A tyrosine at the end of a short helix is the landmark of this site on a chromo domain-containing protein from Fusarium. Nearby runs a loop that begins with a cluster of aspartates and continues through a string of hydrophobic residues and a glycine. Facing them is a 64-residue minibinder made of two helices.

The target sequence: MSTQASELFLLSLLPTPEQEFSDDYDDLIFVGAYDIQIESHVRNTKTCDVSFRIKFKFSPADAWCRGWAEEIDLQKYYQDIVLNYWRGIGGRCKATRFKTYKVLRILAEEKNRYRVQWVGYDEEDTSWETKKKAMDICPKAVLAWKTRLVG

The starting binder: SMEEQLEPFRDAIIPWLERQLEKAEERARREGTPRSRRKAARLRFQLELGRRNYADLAERVAAQ

Folding the sequences together gives this model.
Amino acid sequence: MSTQASELFLLSLLPTPEQEFSDDYDDLIFVGAYDIQIESHVRNTKTCDVSFRIKFKFSPADAWCRGWAEEIDLQKYYQDIVLNYWRGIGGRCKATRFKTYKVLRILAEEKNRYRVQWVGYDEEDTSWETKKKAMDICPKAVLAWKTRLVG
Amino acid sequence: SMEEQLEPFRDAIIPWLERQLEKAEERARREGTPRSRRKAARLRFQLELGRRNYADLAERVAAQ
């Protein structure tokens, strides 16, 4: 058994440089990458969602892999990459013209309110929202907050 | 910055990969198909790479 054959098999498990994500993948194949860069974005004005065309590599010597990542998913693991992208092109509001915001996560809780962080924005652009509204617009974020301490 | 990537790797990236690998290994044991085994092998390798990248980041931050 040669070391070269073993290495080629392991490398074949990773996306190829020109491989696109497919609808059949549920996994976030970019997670763990050494370096990720956003090349461009596409907005969906009906849903107020952003998809990023990304390139990524798992080590400095690897060739770049390319694919698409949803903004919310990329921000969960690589927030600075997302925020720096928007900053570099003049701001998310101008670039997207979205009328609504999507919840990224809940950061804090009071008796009747949650402090909400929005997709595409950092912790300084948060707002306090009623628990009723938060549950209405993003029950997943509320569930994640309530279960954050269950190990 | 490099320091800003340490926390996401330790607190989000690596734990997520560990959970996905556990799920994929359970599915591979239950189903035994070539596809399920390949997914588990991919996640195992992806986790190994993520851990290596975290260690490299930690080493560079410590050298500052």

That tyrosine is the target's Y77, and the loop stretch runs from D24 to A33. Each trial below makes one mutation in the binder and compares the result with the incumbent, the best design so far. Nothing was measured: the structures and the outcomes are all computed predictions.

## Trial 1: R52I

R52, on the binder's second helix, has no lasting contact with the target. Does predicted binding rise when it becomes isoleucine?

No, it falls sharply, and the variant has no reliable bound position. The contacts don't explain this. Arginine may support the binder's own helix, or its charge may suit this acidic target.

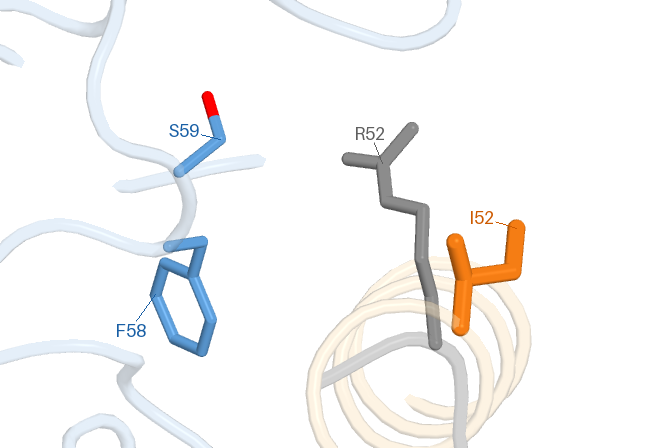
R52I laid onto the earlier pose near target F58 and S59, with the old side chain gray, the new one orange and target residues blue. Dashes in these pictures mark polar contacts in a single prediction; only those that persist from model to model count as bonds in the text.

## Trial 2: W16L

On the first helix, W16 rests against target L28, V31 and Y77 and hydrogen bonds to Y77. Is leucine an upgrade here?

No, it is predicted to be a large downgrade, with no convincing complex. Leucine is hydrophobic too, but it cannot make the hydrogen bond and is probably too small to span the gap between the target's loop and Y77.

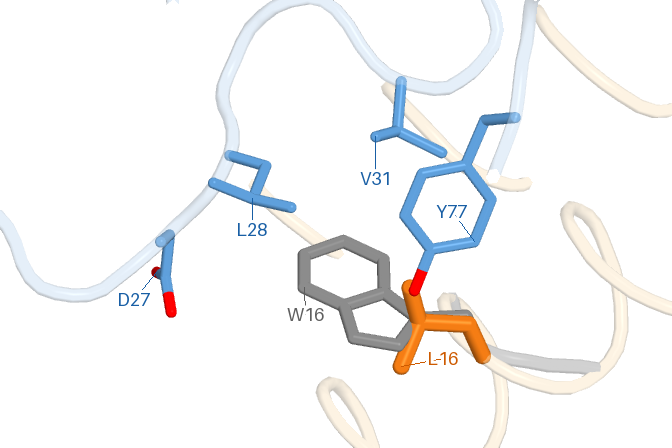
W16L laid onto the earlier pose, with target D27, L28, V31 and Y77.

## Trial 3: W16Y

The same tryptophan, lying among target L28, V31 and Y77, now becomes tyrosine. Would this variant bind less well than the incumbent?

No, it is predicted to bind far better, and W16Y is carried forward. Y16 touches the same residues but hydrogen bonds to the backbone of target L28 in place of Y77. Elsewhere, binder F45 loses contact with target L14. Taken with the leucine result, this suggests that the position needs an aromatic ring, and that tyrosine's hydroxyl is well placed to fasten it to the loop.

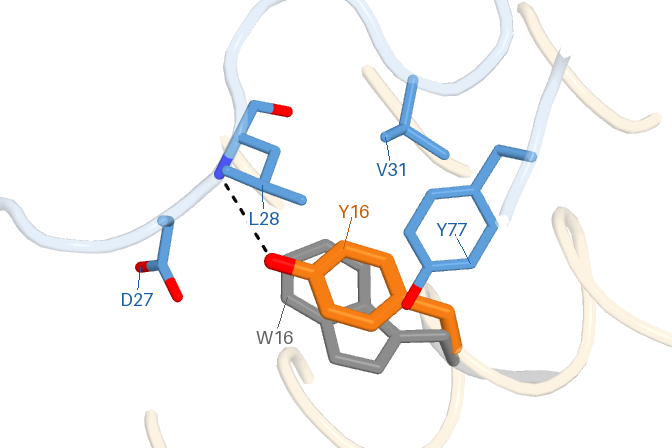
W16Y with target D27, L28, V31 and Y77.

## Trial 4: L49W

L49, on the second helix, leans on target F58. Which binds more strongly, the incumbent or a variant with tryptophan here?

The incumbent, by a wide predicted margin. The variant cannot be placed on the target with confidence. The likely trouble is size, since a space that suits leucine may not admit a rigid double ring.

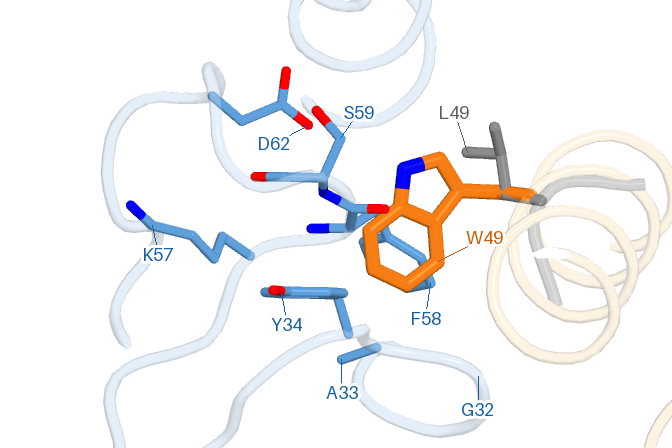
L49W laid onto the earlier pose, with target G32, A33, Y34, K57, F58, S59 and D62.

## Trial 5: L17K

L17, on the first helix, makes a hydrophobic contact with target V31. Is lysine in its place likely to hurt the interaction?

Yes, the predicted damage is severe, and no clear binding mode remains. Lysine's charge would probably have to give up water beside a valine that offers nothing in return.

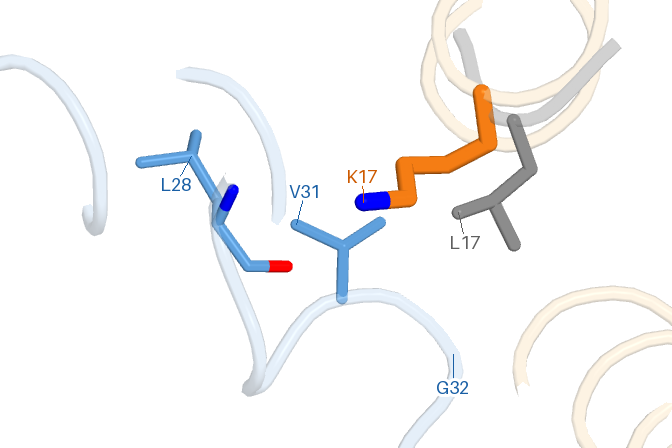
L17K laid onto the earlier pose, with target L28, V31 and G32.

## Trial 6: I13W

One helical turn earlier, binder I13 nestles among target V31, Y77 and Y78. Does binding rise after I13W?

No, predicted binding drops steeply, and the binder's placement becomes uncertain. Isoleucine seems to fill this hollow already, so tryptophan would likely prop the surfaces apart.

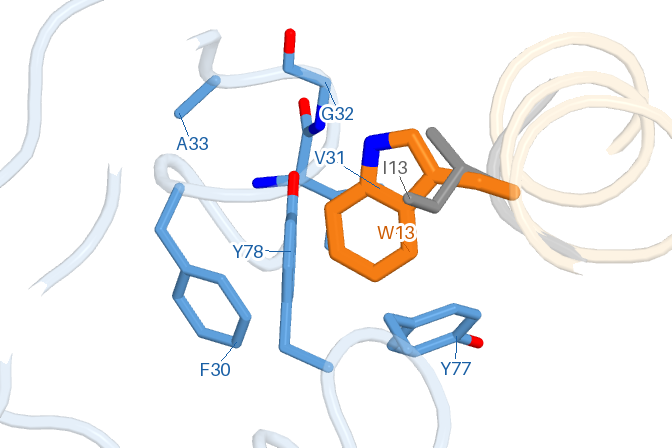
I13W laid onto the earlier pose, with target F30, V31, G32, A33, Y77 and Y78.

## Trial 7: G50N

G50, on the second helix, just grazes target G32. Is asparagine an upgrade over the incumbent's glycine?

No, it is a major predicted downgrade, without a trustworthy bound structure. Where glycine faces glycine, backbones can approach very closely, so the faint contact may mark a spot with no room for a side chain.

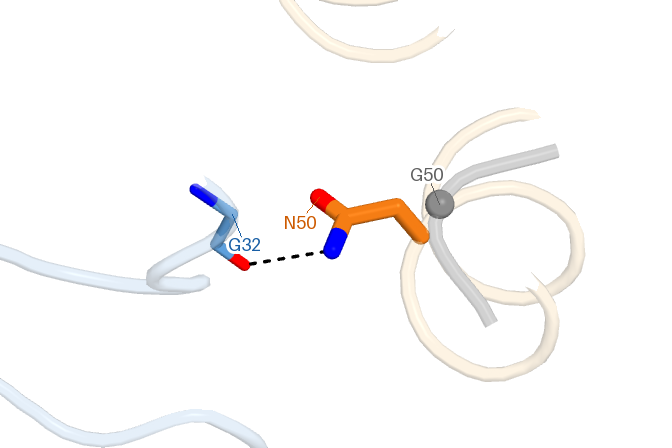
G50N with target G32.

## Trial 8: P8Q

P8, in the first helix, only brushes target Y77. Would the binder hold on less well with glutamine there?

No, it is expected to bind better, and P8Q joins the incumbent. Q8 hydrogen bonds to the backbone of target K76 and Q79. The backbone of binder S1 also bonds to target D80, and binder F45 regains target L14. Glutamine's amide plausibly suits the exposed backbone where the target's helix ends, and removing a proline may also steady the binder's helix.

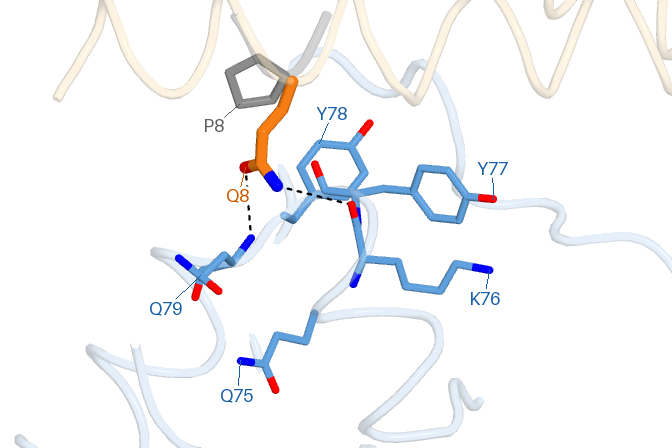
P8Q with target Q75, K76, Y77, Y78 and Q79.

## Trial 9: N53I

N53, on the second helix, hydrogen bonds to the backbone of target G32 and F58 while lying against Y34. How does N53I rank against the incumbent?

The incumbent is predicted to bind much more strongly, and the variant finds no dependable fit. Isoleucine is similar in size but has no polar group, so it presumably leaves those backbone atoms without a partner.

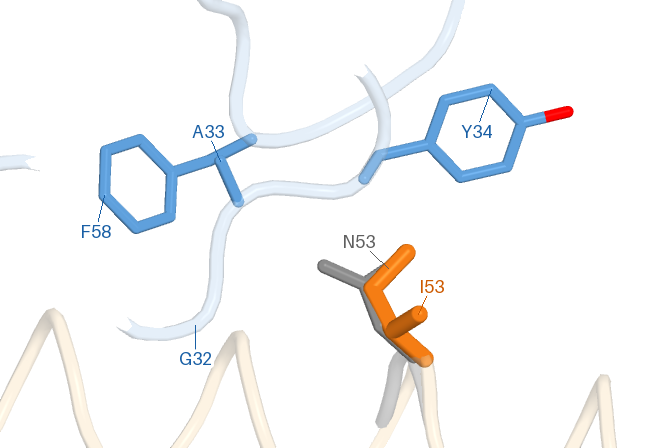
N53I laid onto the earlier pose, with target G32, A33, Y34 and F58.

## Trial 10: A12F

The small A12, on the first helix, sits against target Y77. Is phenylalanine there likely to hurt?

Yes, predicted binding is weaker. F12 still touches Y77, but binder Q8 loses its hydrogen bonds to the backbone of target K76 and Q79. The ring appears to push its neighbour out of reach without adding a useful contact of its own.

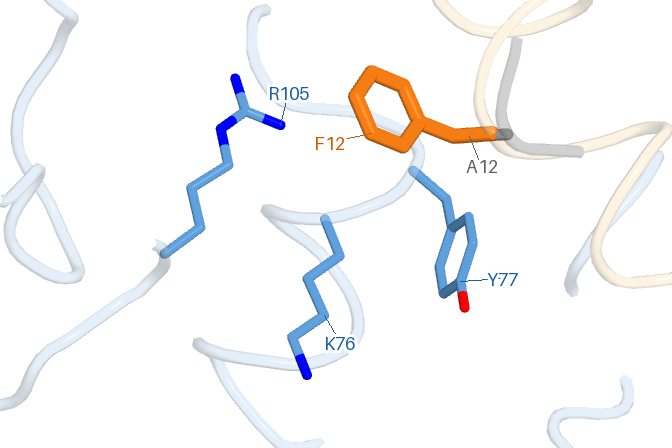
A12F with target K76, Y77 and R105.

## Trial 11: Q8E

Binder Q8, bonded to the backbone of target K76 and Q79, becomes glutamate, which has nearly the same shape. Does binding rise?

No, it is predicted to fall a long way. The binder takes a different pose, where E8 forms salt bridges with target K131 and K146, hydrogen bonds to Y114 and sits near the like-charged E109. Glutamate, like proline, cannot donate a side-chain hydrogen bond to backbone carbonyls, and its charge may also be unwelcome near target D80 at the original site.

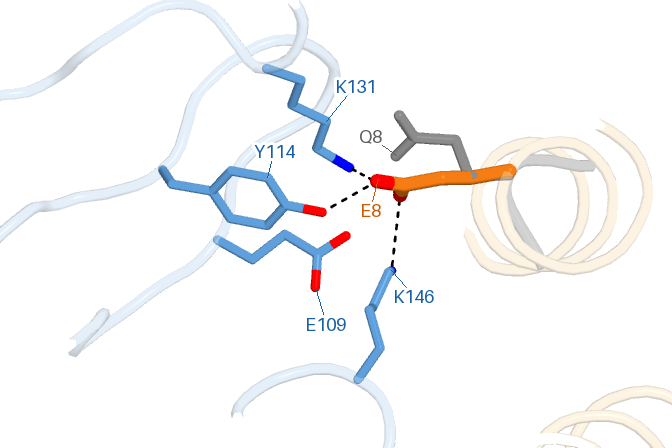
Q8E with target E109, Y114, K131 and K146, the old binder laid onto the new pose.

## Trial 12: G50L

Binder G50, in glancing contact with target G32, now becomes leucine, a good helix former. Is that an upgrade?

No, the prediction is a steep downgrade with no well-defined complex. Polar asparagine and nonpolar leucine fare alike here, which points to a lack of space.

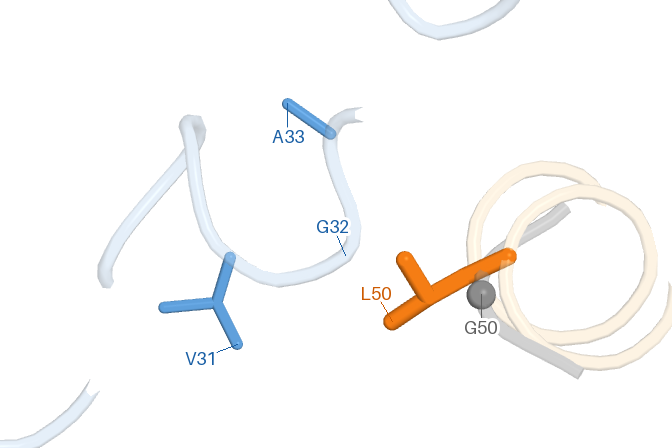
G50L laid onto the earlier pose, with target V31, G32 and A33.

## Trial 13: R60S

Near the end of the second helix, R60 makes only slight contact with target Y34. Would a serine variant bind less well?

No, it is predicted to bind about as well, so the incumbent stays. S60 has no persistent target contact, and the arginine's light touch apparently adds little.

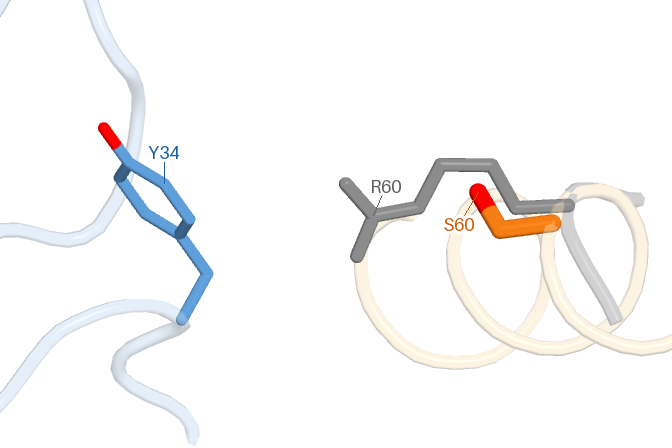
R60S with target Y34.

## Trial 14: N53F

Binder N53, which touches target Y34 and bonds to the backbone of G32 and F58, becomes phenylalanine. Which binds more strongly, variant or incumbent?

The prediction heavily favors the incumbent and leaves the variant's position unresolved. Even with aromatic neighbours, a ring seems no substitute for the amide's hydrogen bonds, which isoleucine also lacks.

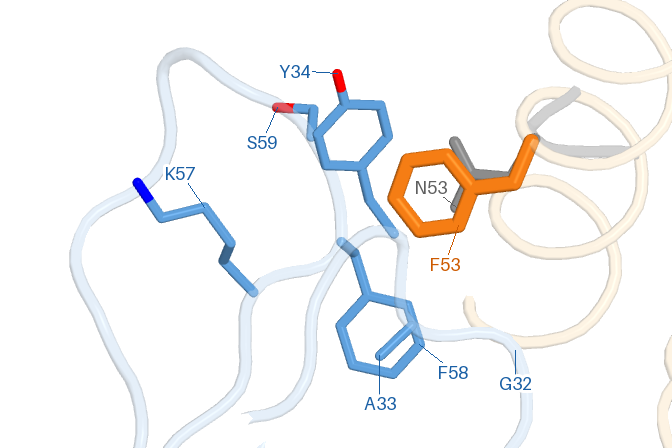
N53F laid onto the earlier pose, with target G32, A33, Y34, K57, F58 and S59.

## Trial 15: A41E

A41, on the second helix, skims target L10 and L13. Is glutamate here likely to hurt the interaction?

No, predicted binding stays about the same, and the mutation is not kept. E41 lightly touches the target's F9 and L13, while binder Q20 gains a hydrogen bond to target D27. The position is probably exposed enough for the charge to remain in water.

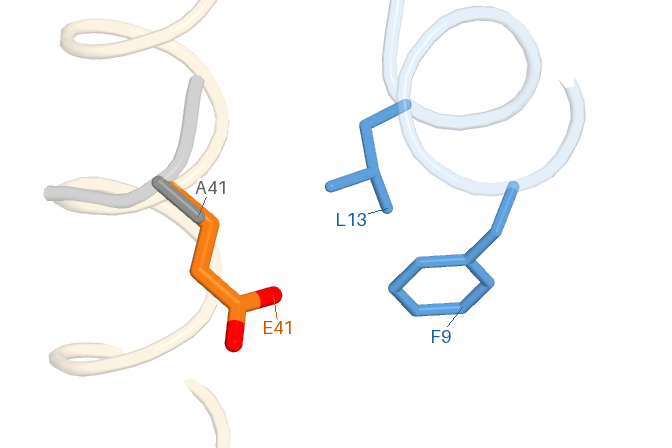
A41E with target F9 and L13.

## Trial 16: E4R

E4, early in the first helix, lies close to target D80, which is also negatively charged. Does binding rise after E4R?

Yes, predicted binding rises, and the variant becomes the incumbent. R4 forms salt bridges with target D80 and D122, and binder Q8 adds a hydrogen bond to the backbone of target Q75. Turning repulsion into attraction likely draws this end of the helix into a closer fit.

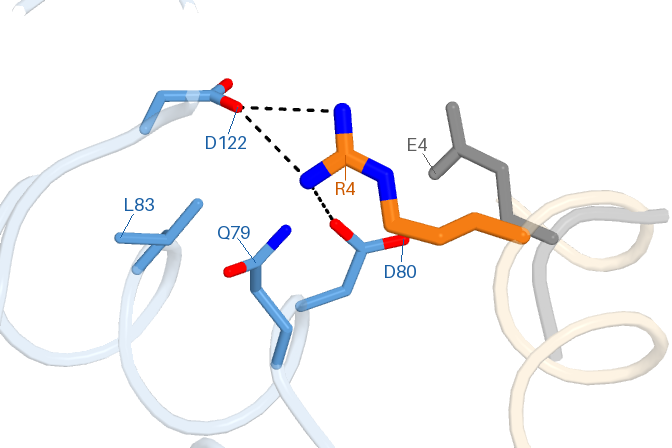
E4R with target Q79, D80, L83 and D122.

## Trial 17: K39L

K39, on the second helix, forms a salt bridge with target D27. Is leucine an upgrade?

No, it is a sideways move in predicted binding, and lysine stays. L39 gives up the salt bridge and settles against target Y25. The new contact may offset the loss, or the bridge may be dispensable because binder R42 also pairs with D27.

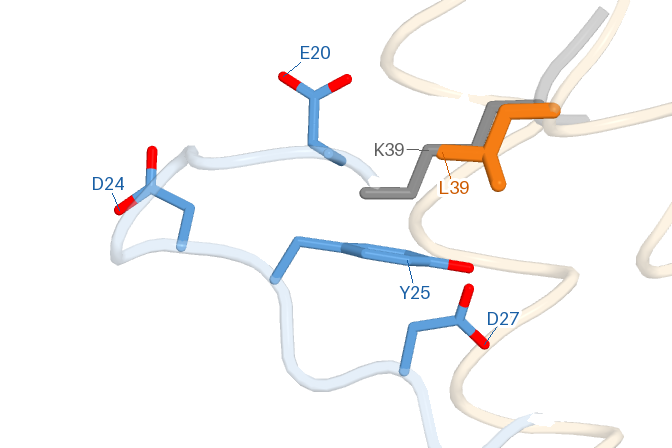
K39L with target E20, D24, Y25 and D27.

## Trial 18: N53V

Compact valine now replaces binder N53, beside target Y34 and the backbone of G32 and F58. Would this variant bind less well?

Yes, far less well according to the prediction, which yields no credible docking. Small, medium and large hydrophobic side chains have all fared badly here, so the missing hydrogen bonds are a likelier cause than size.

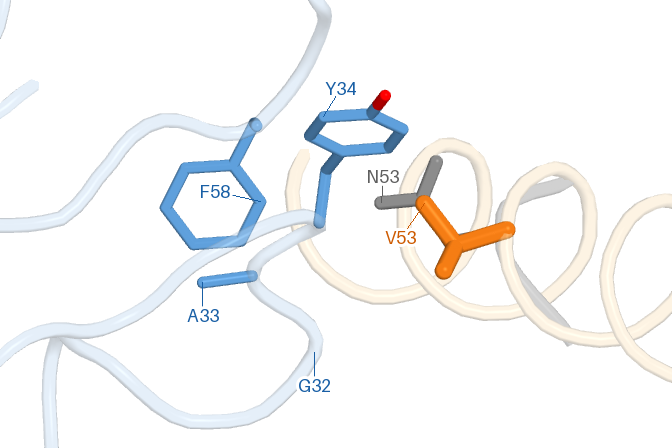
N53V laid onto the earlier pose, with target G32, A33, Y34 and F58.

## Trial 19: Q5F

Q5, on the first helix, hydrogen bonds to the backbone of target Y77 and rests on Y78. Which is the stronger binder, Q5F or the incumbent?

The incumbent is predicted to be far stronger. F5 contacts target Y34 and Y78 but cannot make the backbone bond. Binder R4 also loses its salt bridge to target D122, and binder Q8 loses its bond to target Q75 and its contact with Y77. The ring probably shifts this end of the helix, at its neighbours' expense.

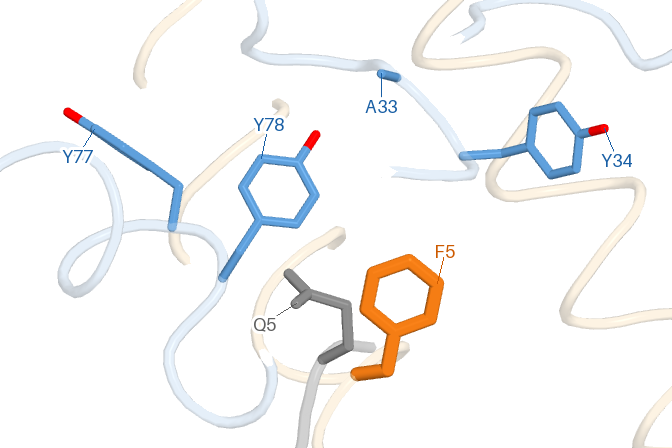
Q5F with target A33, Y34, Y77 and Y78.

## What this target wants

The best design of the series carries E4R, P8Q and W16Y. It is predicted to bind far better than the start, and its interface is modelled with confidence.

Its sequence: SMERQLEQFRDAIIPYLERQLEKAEERARREGTPRSRRKAARLRFQLELGRRNYADLAERVAAQ

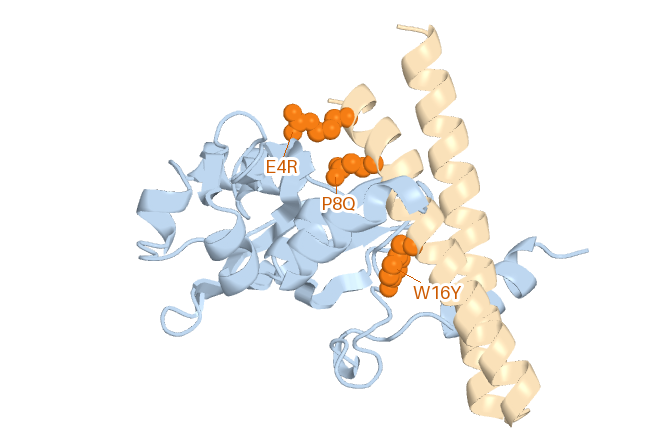
The whole final complex, with the target pale blue, the binder pale orange and the side chains that differ from the start as orange spheres.

The predictions favor a snug hydrophobic centre around target V31 and Y77. On the binder's first helix, that means a small residue at 12, medium aliphatic ones at 13 and 17, and tyrosine at 16, which in the final model bonds to the backbone of target D26 and L28. On the second helix, they favor leucine at 49 against target F58 and glycine at 50 opposite target G32.

Around that centre, they favor amides that hydrogen bond to the target's backbone: glutamine at binder positions 5 and 8 and asparagine at 53. Binder Q46 makes similar bonds, though it was not varied. Arginine is preferred at 4, facing target D80 and D122, and is worth keeping at 52 for reasons the contacts do not show. Binder positions 39, 41 and 60 each tolerate the one substitution tried.

The changes to avoid, going by these predictions, are extra bulk at binder positions 12, 13, 49 and 50, a charge at 17, acidic residues at 4 and 8, loss of the ring at 16, and hydrophobic replacements for the amides at 5 and 53.